The starting design was an 88-residue minibinder set against an AsnC family transcriptional regulator.

Target sequence: MVETVDHLHLVDVAILNALQEDGRMVYADLARHAGMSDSACLRRVKQLEAKGIIERYGAFVDQKAVGLPLNVFLTVTLTSQAEHALREFEADIASVAEVMECFLMTGTADYLIRLVARDVDDLESLHARKLTRLKHVARVTSSIAMRQVVKRSRLPLRP

Starting design: DNYKLKVELFAIDKKGKETKLFELEFTEKDTKEETISKVKKAMEKAKKEMAKKKEKFDYKLELTYIPKLVDIRILKEIIKLFMELFMQ

The two are predicted to dock like this:
Amino acid sequence: MVETVDHLHLVDVAILNALQEDGRMVYADLARHAGMSDSACLRRVKQLEAKGIIERYGAFVDQKAVGLPLNVFLTVTLTSQAEHALREFEADIASVAEVMECFLMTGTADYLIRLVARDVDDLESLHARKLTRLKHVARVTSSIAMRQVVKRSRLPLRP
Amino acid sequence: DNYKLKVELFAIDKKGKETKLFELEFTEKDTKEETISKVKKAMEKAKKEMAKKKEKFDYKLELTYIPKLVDIRILKEIIKLFMELFMQ
Repeated sequence: MVETVDHLHLVDVAILNALQEDGRMVYADLARHAGMSDSACLRRVKQLEAKGIIERYGAFVDQKAVGLPLNVFLTVTLTSQAEHALREFEADIASVAEVMECFLMTGTADYLIRLVARDVDDLESLHARKLTRLKHVARVTSSIAMRQVVKRSRLPLRP
Repeated sequence: DNYKLKVELFAIDKKGKETKLFELEFTEKDTKEETISKVKKAMEKAKKEMAKKKEKFDYKLELTYIPKLVDIRILKEIIKLFMELFMQ
């Protein structure tokens, strides 16, 4: 019977949960948290990194605090569902730094996009300079998010 | 389906139910001034009607457009109106 994660060892879950909470945790503290020696913990963390289970380290930044409080959601319908049109649109959208997420949605093959912006004037400028240049766009529906109810990056791992 | 811009305003109750307050469609024949004026009047009417209700609502503005046909400055003015009237 497979008992991994169901594919993660319990120690791995402890390490990952601690690092998701505090990625700056020094190895001595992490080892105590996981019930390991310092050297064993270091080796295990390096293994998780090498396997790509720990993808990267980074800071979480508050949008409001840095002056990018607007979240804008777009639904984009393309003029064509041909594979080349999808690829070309996706390449274009990937180059827009203000795009935080872009998903191809099931069913209709529309894209759902989340943008960030400083304010409405900034959104106008982004529209004029970048969004009008996206290939194969037939129609855009735009909505400004009223409030962000949940924003979570910590994956809910269970022991 | 020859509109260049569609403007929809929704009220959202505490249960998450959306009710469309108005929908306006504009074509190339509509001037910028006509578009903004009609949207402003519709929003002001909707705000007045919603103020009569006891329940508190959230609001959602949806702008649907064909990028090649719409002056984006119209979109900015409409968004500013929405934020002034409904976002507090």

The binder's third strand paired with a target strand, L63 and Y65 making backbone hydrogen bonds to the target's S142 and V140. Its second helix lay against a target helix, where K76 and K80 formed salt bridges. Below, contact partners numbered 120 and above belong to the target, and all replacements are in the binder.

Every structure and binding effect described here was computed, not measured. Each design was compared with the baseline, the best design up to that point.

## Design 1: D58->F + M87->V

D58 and M87 both rested on M146, and D58 formed a salt bridge with R147. Computed binding went down. F58 found no steady partner and V87 only grazed M146, so the loss of both anchors probably contributed.

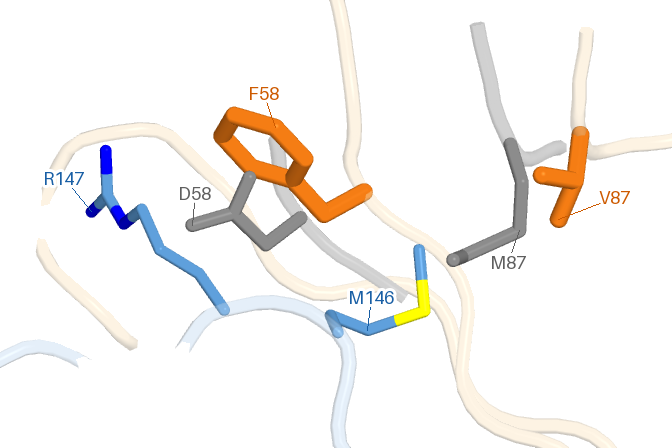
D58->F + M87->V near target M146 and R147, with old side chains gray, new ones orange and target residues blue. In every panel, a dashed line is a polar contact in that particular model; the description keeps to bonds found in a majority of the models.

## Design 2: K60->L + I72->P

K60 only brushed S143, while I72 sat against E124, H127 and A128. This design was predicted to bind better and became the baseline. Both new residues kept the same partners, but L75 now met H127 and Y3 made a backbone hydrogen bond to R139. Proline suits the start of a helix and may have settled this one against the target.

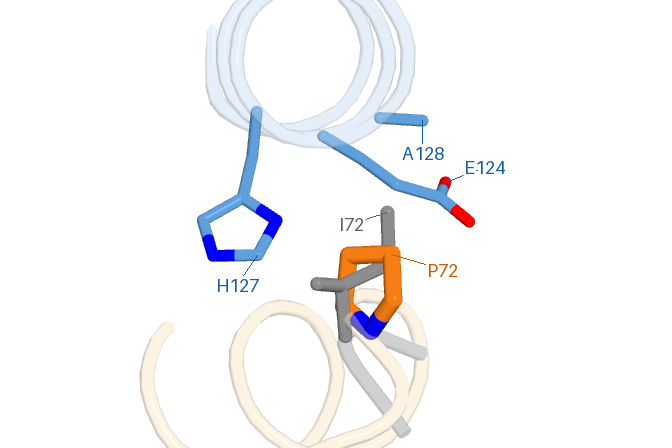
I72->P beside target E124, H127 and A128.

## Design 3: Y3->F + D58->P + Y65->R

Y3 contacted R139, D58 touched M146, and Y65 covered H127 and V140. The combination was predicted to be deleterious. F3 preserved its contacts, and R65 exchanged packing on H127 for hydrogen bonds to H127 and S142. P58 lost M146, and proline's missing amide hydrogen may also have disturbed the strand.

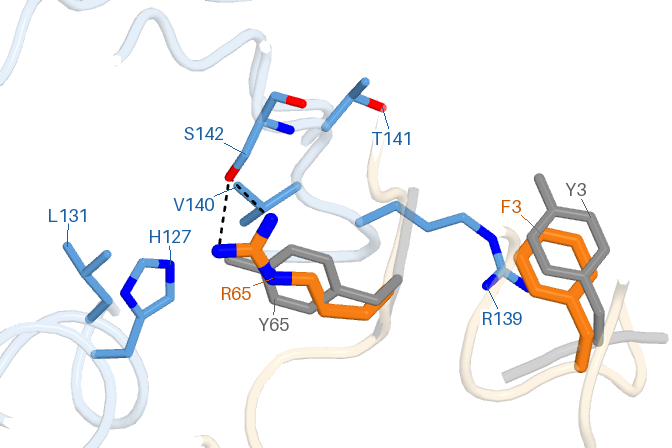
Y65->R + Y3->F with target H127, R139, V140 and S142.

## Design 4: D58->I + E62->S

D58 lay against M146, and E62 against T141. Computed binding fell sharply. Both new side chains merely skimmed the target, and serine was probably too short to cover T141 as glutamate had.

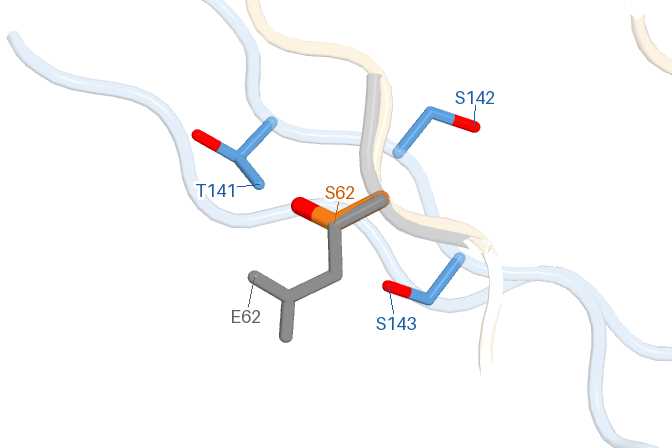
E62->S facing target T141, S142 and S143.

## Design 5: Y59->N + Y65->N

Y59 had slight contact with M146, whereas the Y65 ring leaned on H127 and V140. The pair was predicted to be neutral. N65 gave up the ring's packing but retained the backbone hydrogen bond to V140, suggesting that strand pairing mattered more here than the side chain.

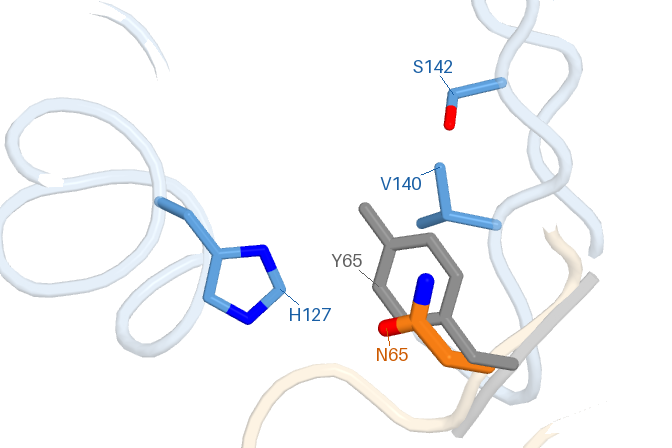
Y65->N near target H127, V140 and S142.

## Design 6: K76->R + I79->W

K76 touched V120 and formed salt bridges with D121 and E124, and I79 packed against V120 and I144. Computed binding hardly moved. R76 kept both salt bridges but left V120, while W79 additionally reached S142 and S143. The site evidently had room for a large ring, though the extra contact brought no net gain.

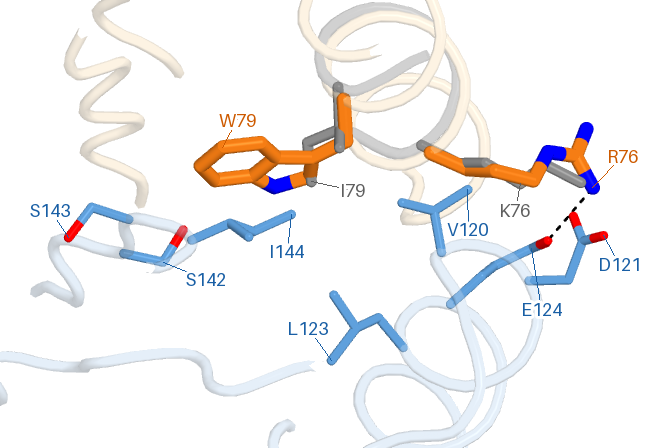
K76->R + I79->W against target V120, D121, E124 and I144.

## Design 7: Y59->L + Y65->H + I79->L

Y59 grazed M146, Y65 contacted H127 and V140, and I79 sat on V120 and I144. This design was predicted to bind about as well as the baseline. L59 and L79 reproduced the old contacts. H65 stopped packing on H127 but held V140, again suggesting that tyrosine was dispensable.

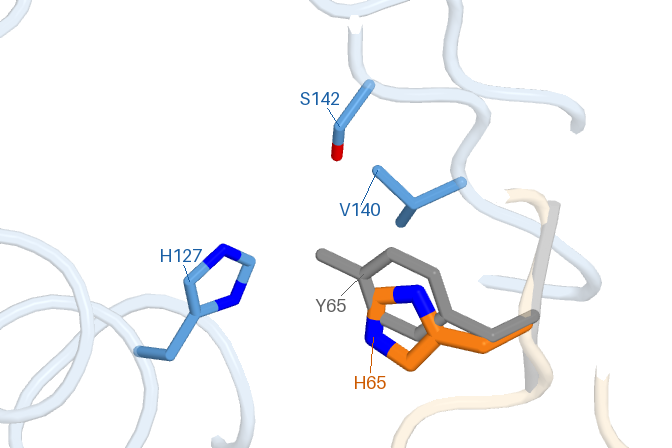
Y65->H beside target H127, V140 and S142.

## Design 8: L63->I + L75->E + K76->E

L63 paired with the S142 backbone, L75 rested on H127, and K76 bridged to D121 and E124. The replacements were predicted to be strongly deleterious. I63 maintained the pairing and E75 hydrogen-bonded to H127 and S142, but E76 placed a negative charge beside two target carboxylates. Turning attraction into repulsion was the likeliest cause.

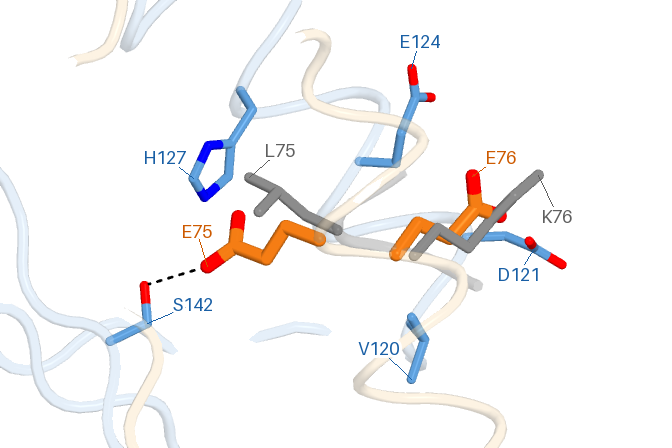
K76->E + L75->E opposite target D121, E124, H127 and S142.

## Design 9: V70->S + P72->R

V70 lightly touched H127, and P72 nestled against E124, H127 and A128. Computed binding dropped steeply. S70 had no steady contact, and R72 retained only E124, without a salt bridge. A long, charged side chain apparently fitted poorly where compact nonpolar ones had sat.

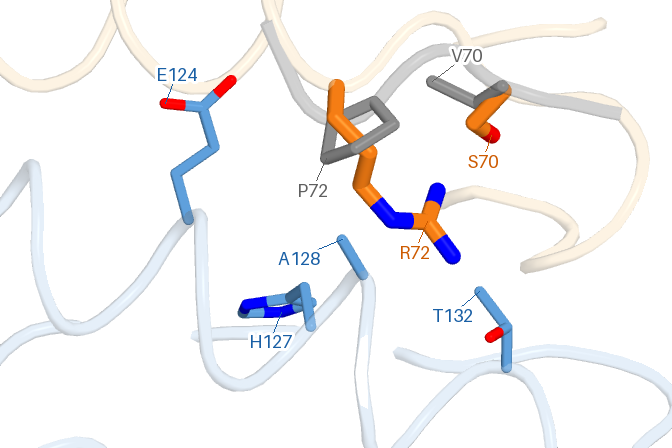
P72->R + V70->S near target E124, H127 and A128.

## Design 10: I79->R + F82->Y

I79 contacted V120 and I144, while F82 had no steady partner. Computed binding went up, and this design became the baseline. R79 kept both contacts, added L123 and hydrogen-bonded to S142, whereas Y82 just reached M146. Arginine probably suited the site because its hydrocarbon stem could cover nonpolar residues while its tip found a polar partner. Elsewhere, P67 gained a backbone hydrogen bond to H127 and K68 met T132, although P72 left A128 and L75 left H127.

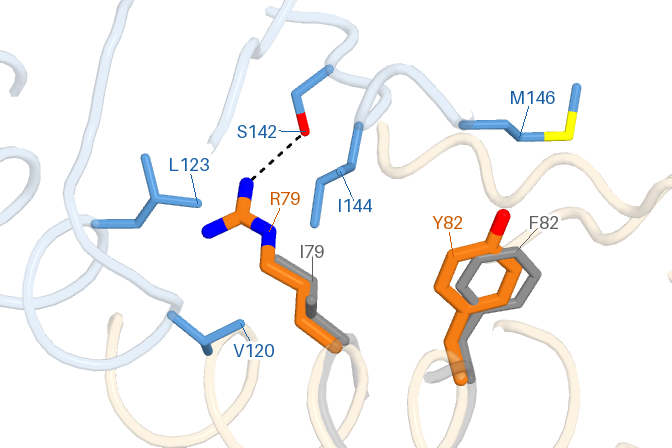
I79->R + F82->Y with target V120, L123, S142, I144 and M146.

## Design 11: E62->F + Y65->F

E62 lay on T141, and Y65 on H127 and V140. This design was predicted to bind far worse. No reliable placement on the target emerged, so contacts could not explain the result. The earlier tolerance of asparagine and histidine at position 65 cast more suspicion on E62->F.

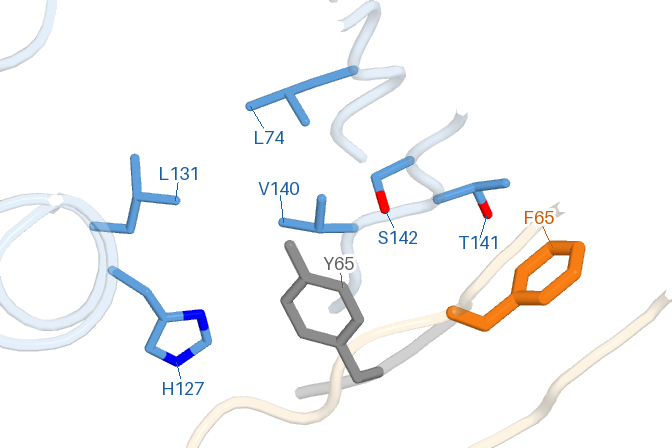
Y65->F overlaid on the earlier design's pose, near target H127, L131 and V140.

## Design 12: L61->D + L63->Q

L61 skimmed S142, S143 and I144, and L63 made a backbone hydrogen bond to S142. A large fall in computed binding followed. Q63 kept that bond, but P67, K68 and R79 lost their contacts with H127, T132 and L123, respectively. The leucines may have supported the binder's own fold, which polar side chains would do poorly.

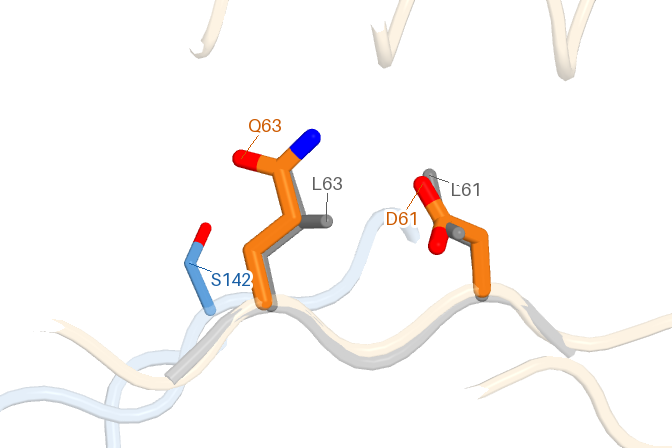
L63->Q + L61->D beside target S142.

## Design 13: D1->T + Y59->K + L60->A

D1, Y59 and L60 made only glancing contact with R139, M146 and S143, respectively. Their replacement was predicted to be neutral. T1 and A60 had no steady partners and K59 still brushed M146, consistent with all three being peripheral.

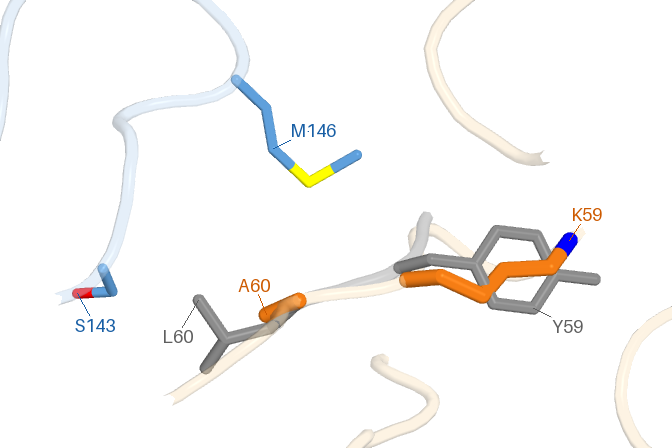
L60->A + Y59->K near target S143 and M146.

## Design 14: D58->I + E62->V

D58 rested on M146 and E62 on T141. Computed binding went down markedly. This time I58 packed against M146, but V62 scarcely reached T141 and S142. That pointed toward the loss of glutamate, although D58->I was never tested alone.

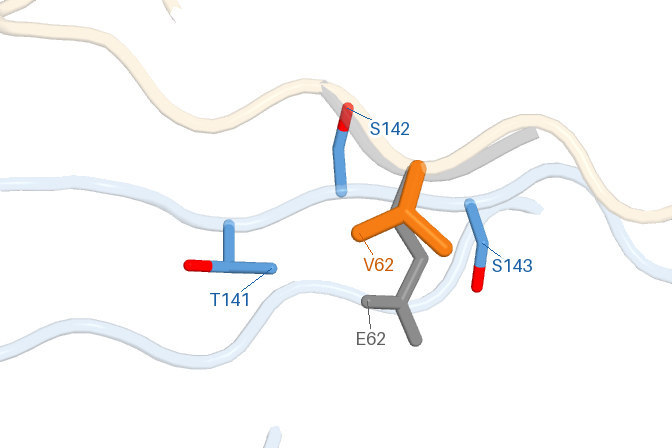
E62->V facing target T141, S142 and S143.

## Design 15: E62->D + K76->M + R79->S

E62 touched T141, K76 bridged to D121 and E124, and R79 spanned V120, L123, S142 and I144. The design was predicted to bind worse. D62 held T141 and added a hydrogen bond to S143. However, uncharged M76 packed without salt bridges and short S79 reached only V120, either of which could explain the decline.

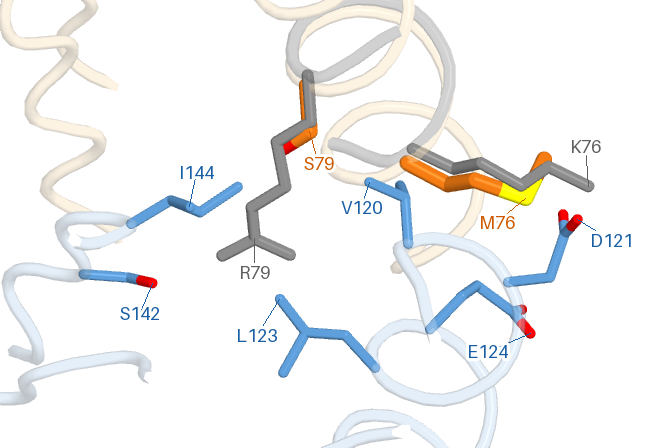
K76->M + R79->S with target V120, D121, L123, E124, S142 and I144.

## Design 16: I66->Q + Y82->D

I66 grazed A138, and Y82 grazed M146. Computed binding was essentially unchanged. Q66 stayed near A138 while D82 lost contact, suggesting that the gain in design 10 had owed more to R79 than to Y82.

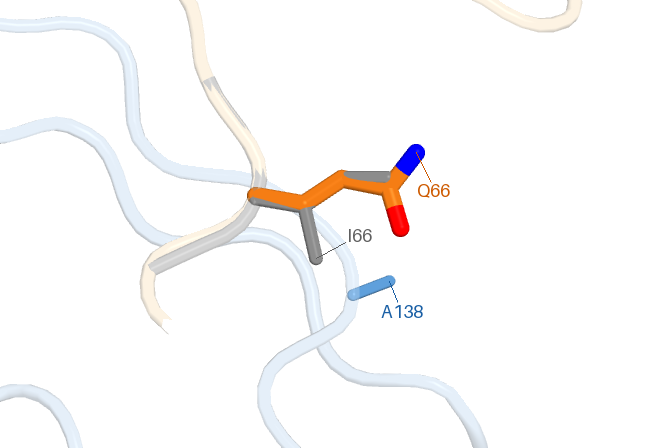
I66->Q beside target A138.

## Design 17: K4->I + V70->A + K76->R

K4 had no steady target contact, V70 brushed H127, and K76 engaged V120, D121 and E124. The combination was predicted to be beneficial and became the baseline. I4 remained off the interface, A70 still brushed H127, and R76 kept V120 and the E124 salt bridge but released D121. P67 now met L131 and P72 regained A128, perhaps because the smaller alanine let the loop settle closer. No single replacement could be credited.

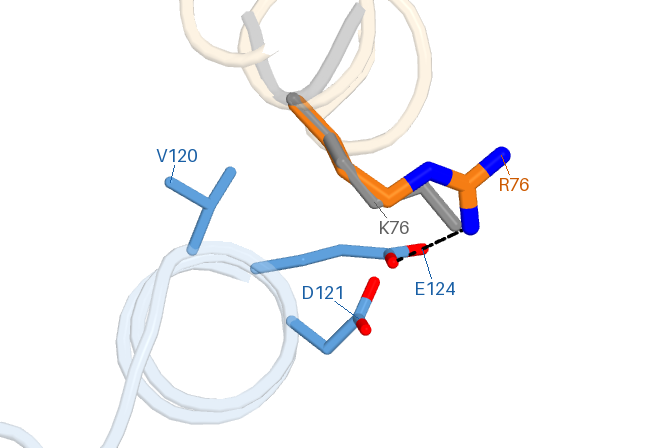
K76->R opposite target V120, D121 and E124.

## What the target wants

Design 17 was the best overall, with a confidently modelled interface, and was predicted to bind far better than the starting design. It carried K4->I + K60->L + V70->A + I72->P + K76->R + I79->R + F82->Y.

Final design: DNYILKVELFAIDKKGKETKLFELEFTEKDTKEETISKVKKAMEKAKKEMAKKKEKFDYLLELTYIPKLADPRILREIRKLYMELFMQ

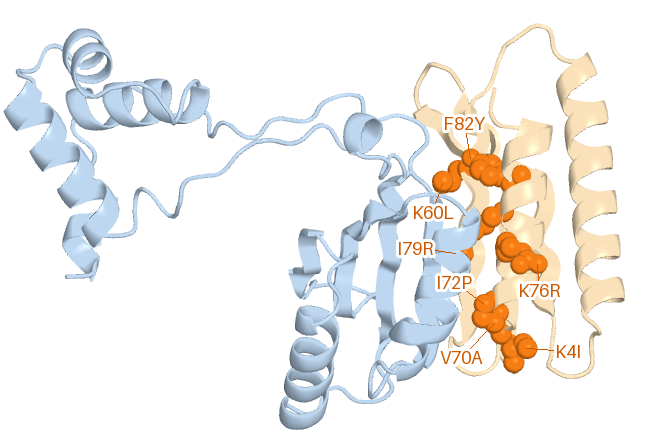
The final complex, with the target pale blue, the binder pale orange and side chains that differ from the start shown as orange spheres.

The predictions favored a strand paired to the target's V140 and S142 through binder positions 65 and 63, with leucines at 61 and 63, aspartate at 58 beside M146 and glutamate at 62 over T141. Every design that replaced D58 or E62 lost computed binding, though always alongside other changes. Positions 59, 65, 66 and 82 were more tolerant.

Along the helix, they favored a compact residue such as proline at 72, lysine or arginine at 76 facing the acidic D121 and E124, and K80 retained beside D121. Position 79 needed enough length to cover V120 and I144, and did best as an arginine that also reached S142. The choices to avoid, by these predictions, were an acidic or uncharged residue at 76, a long charged one at 72, a very short one at 79, and polar residues in place of the two strand leucines.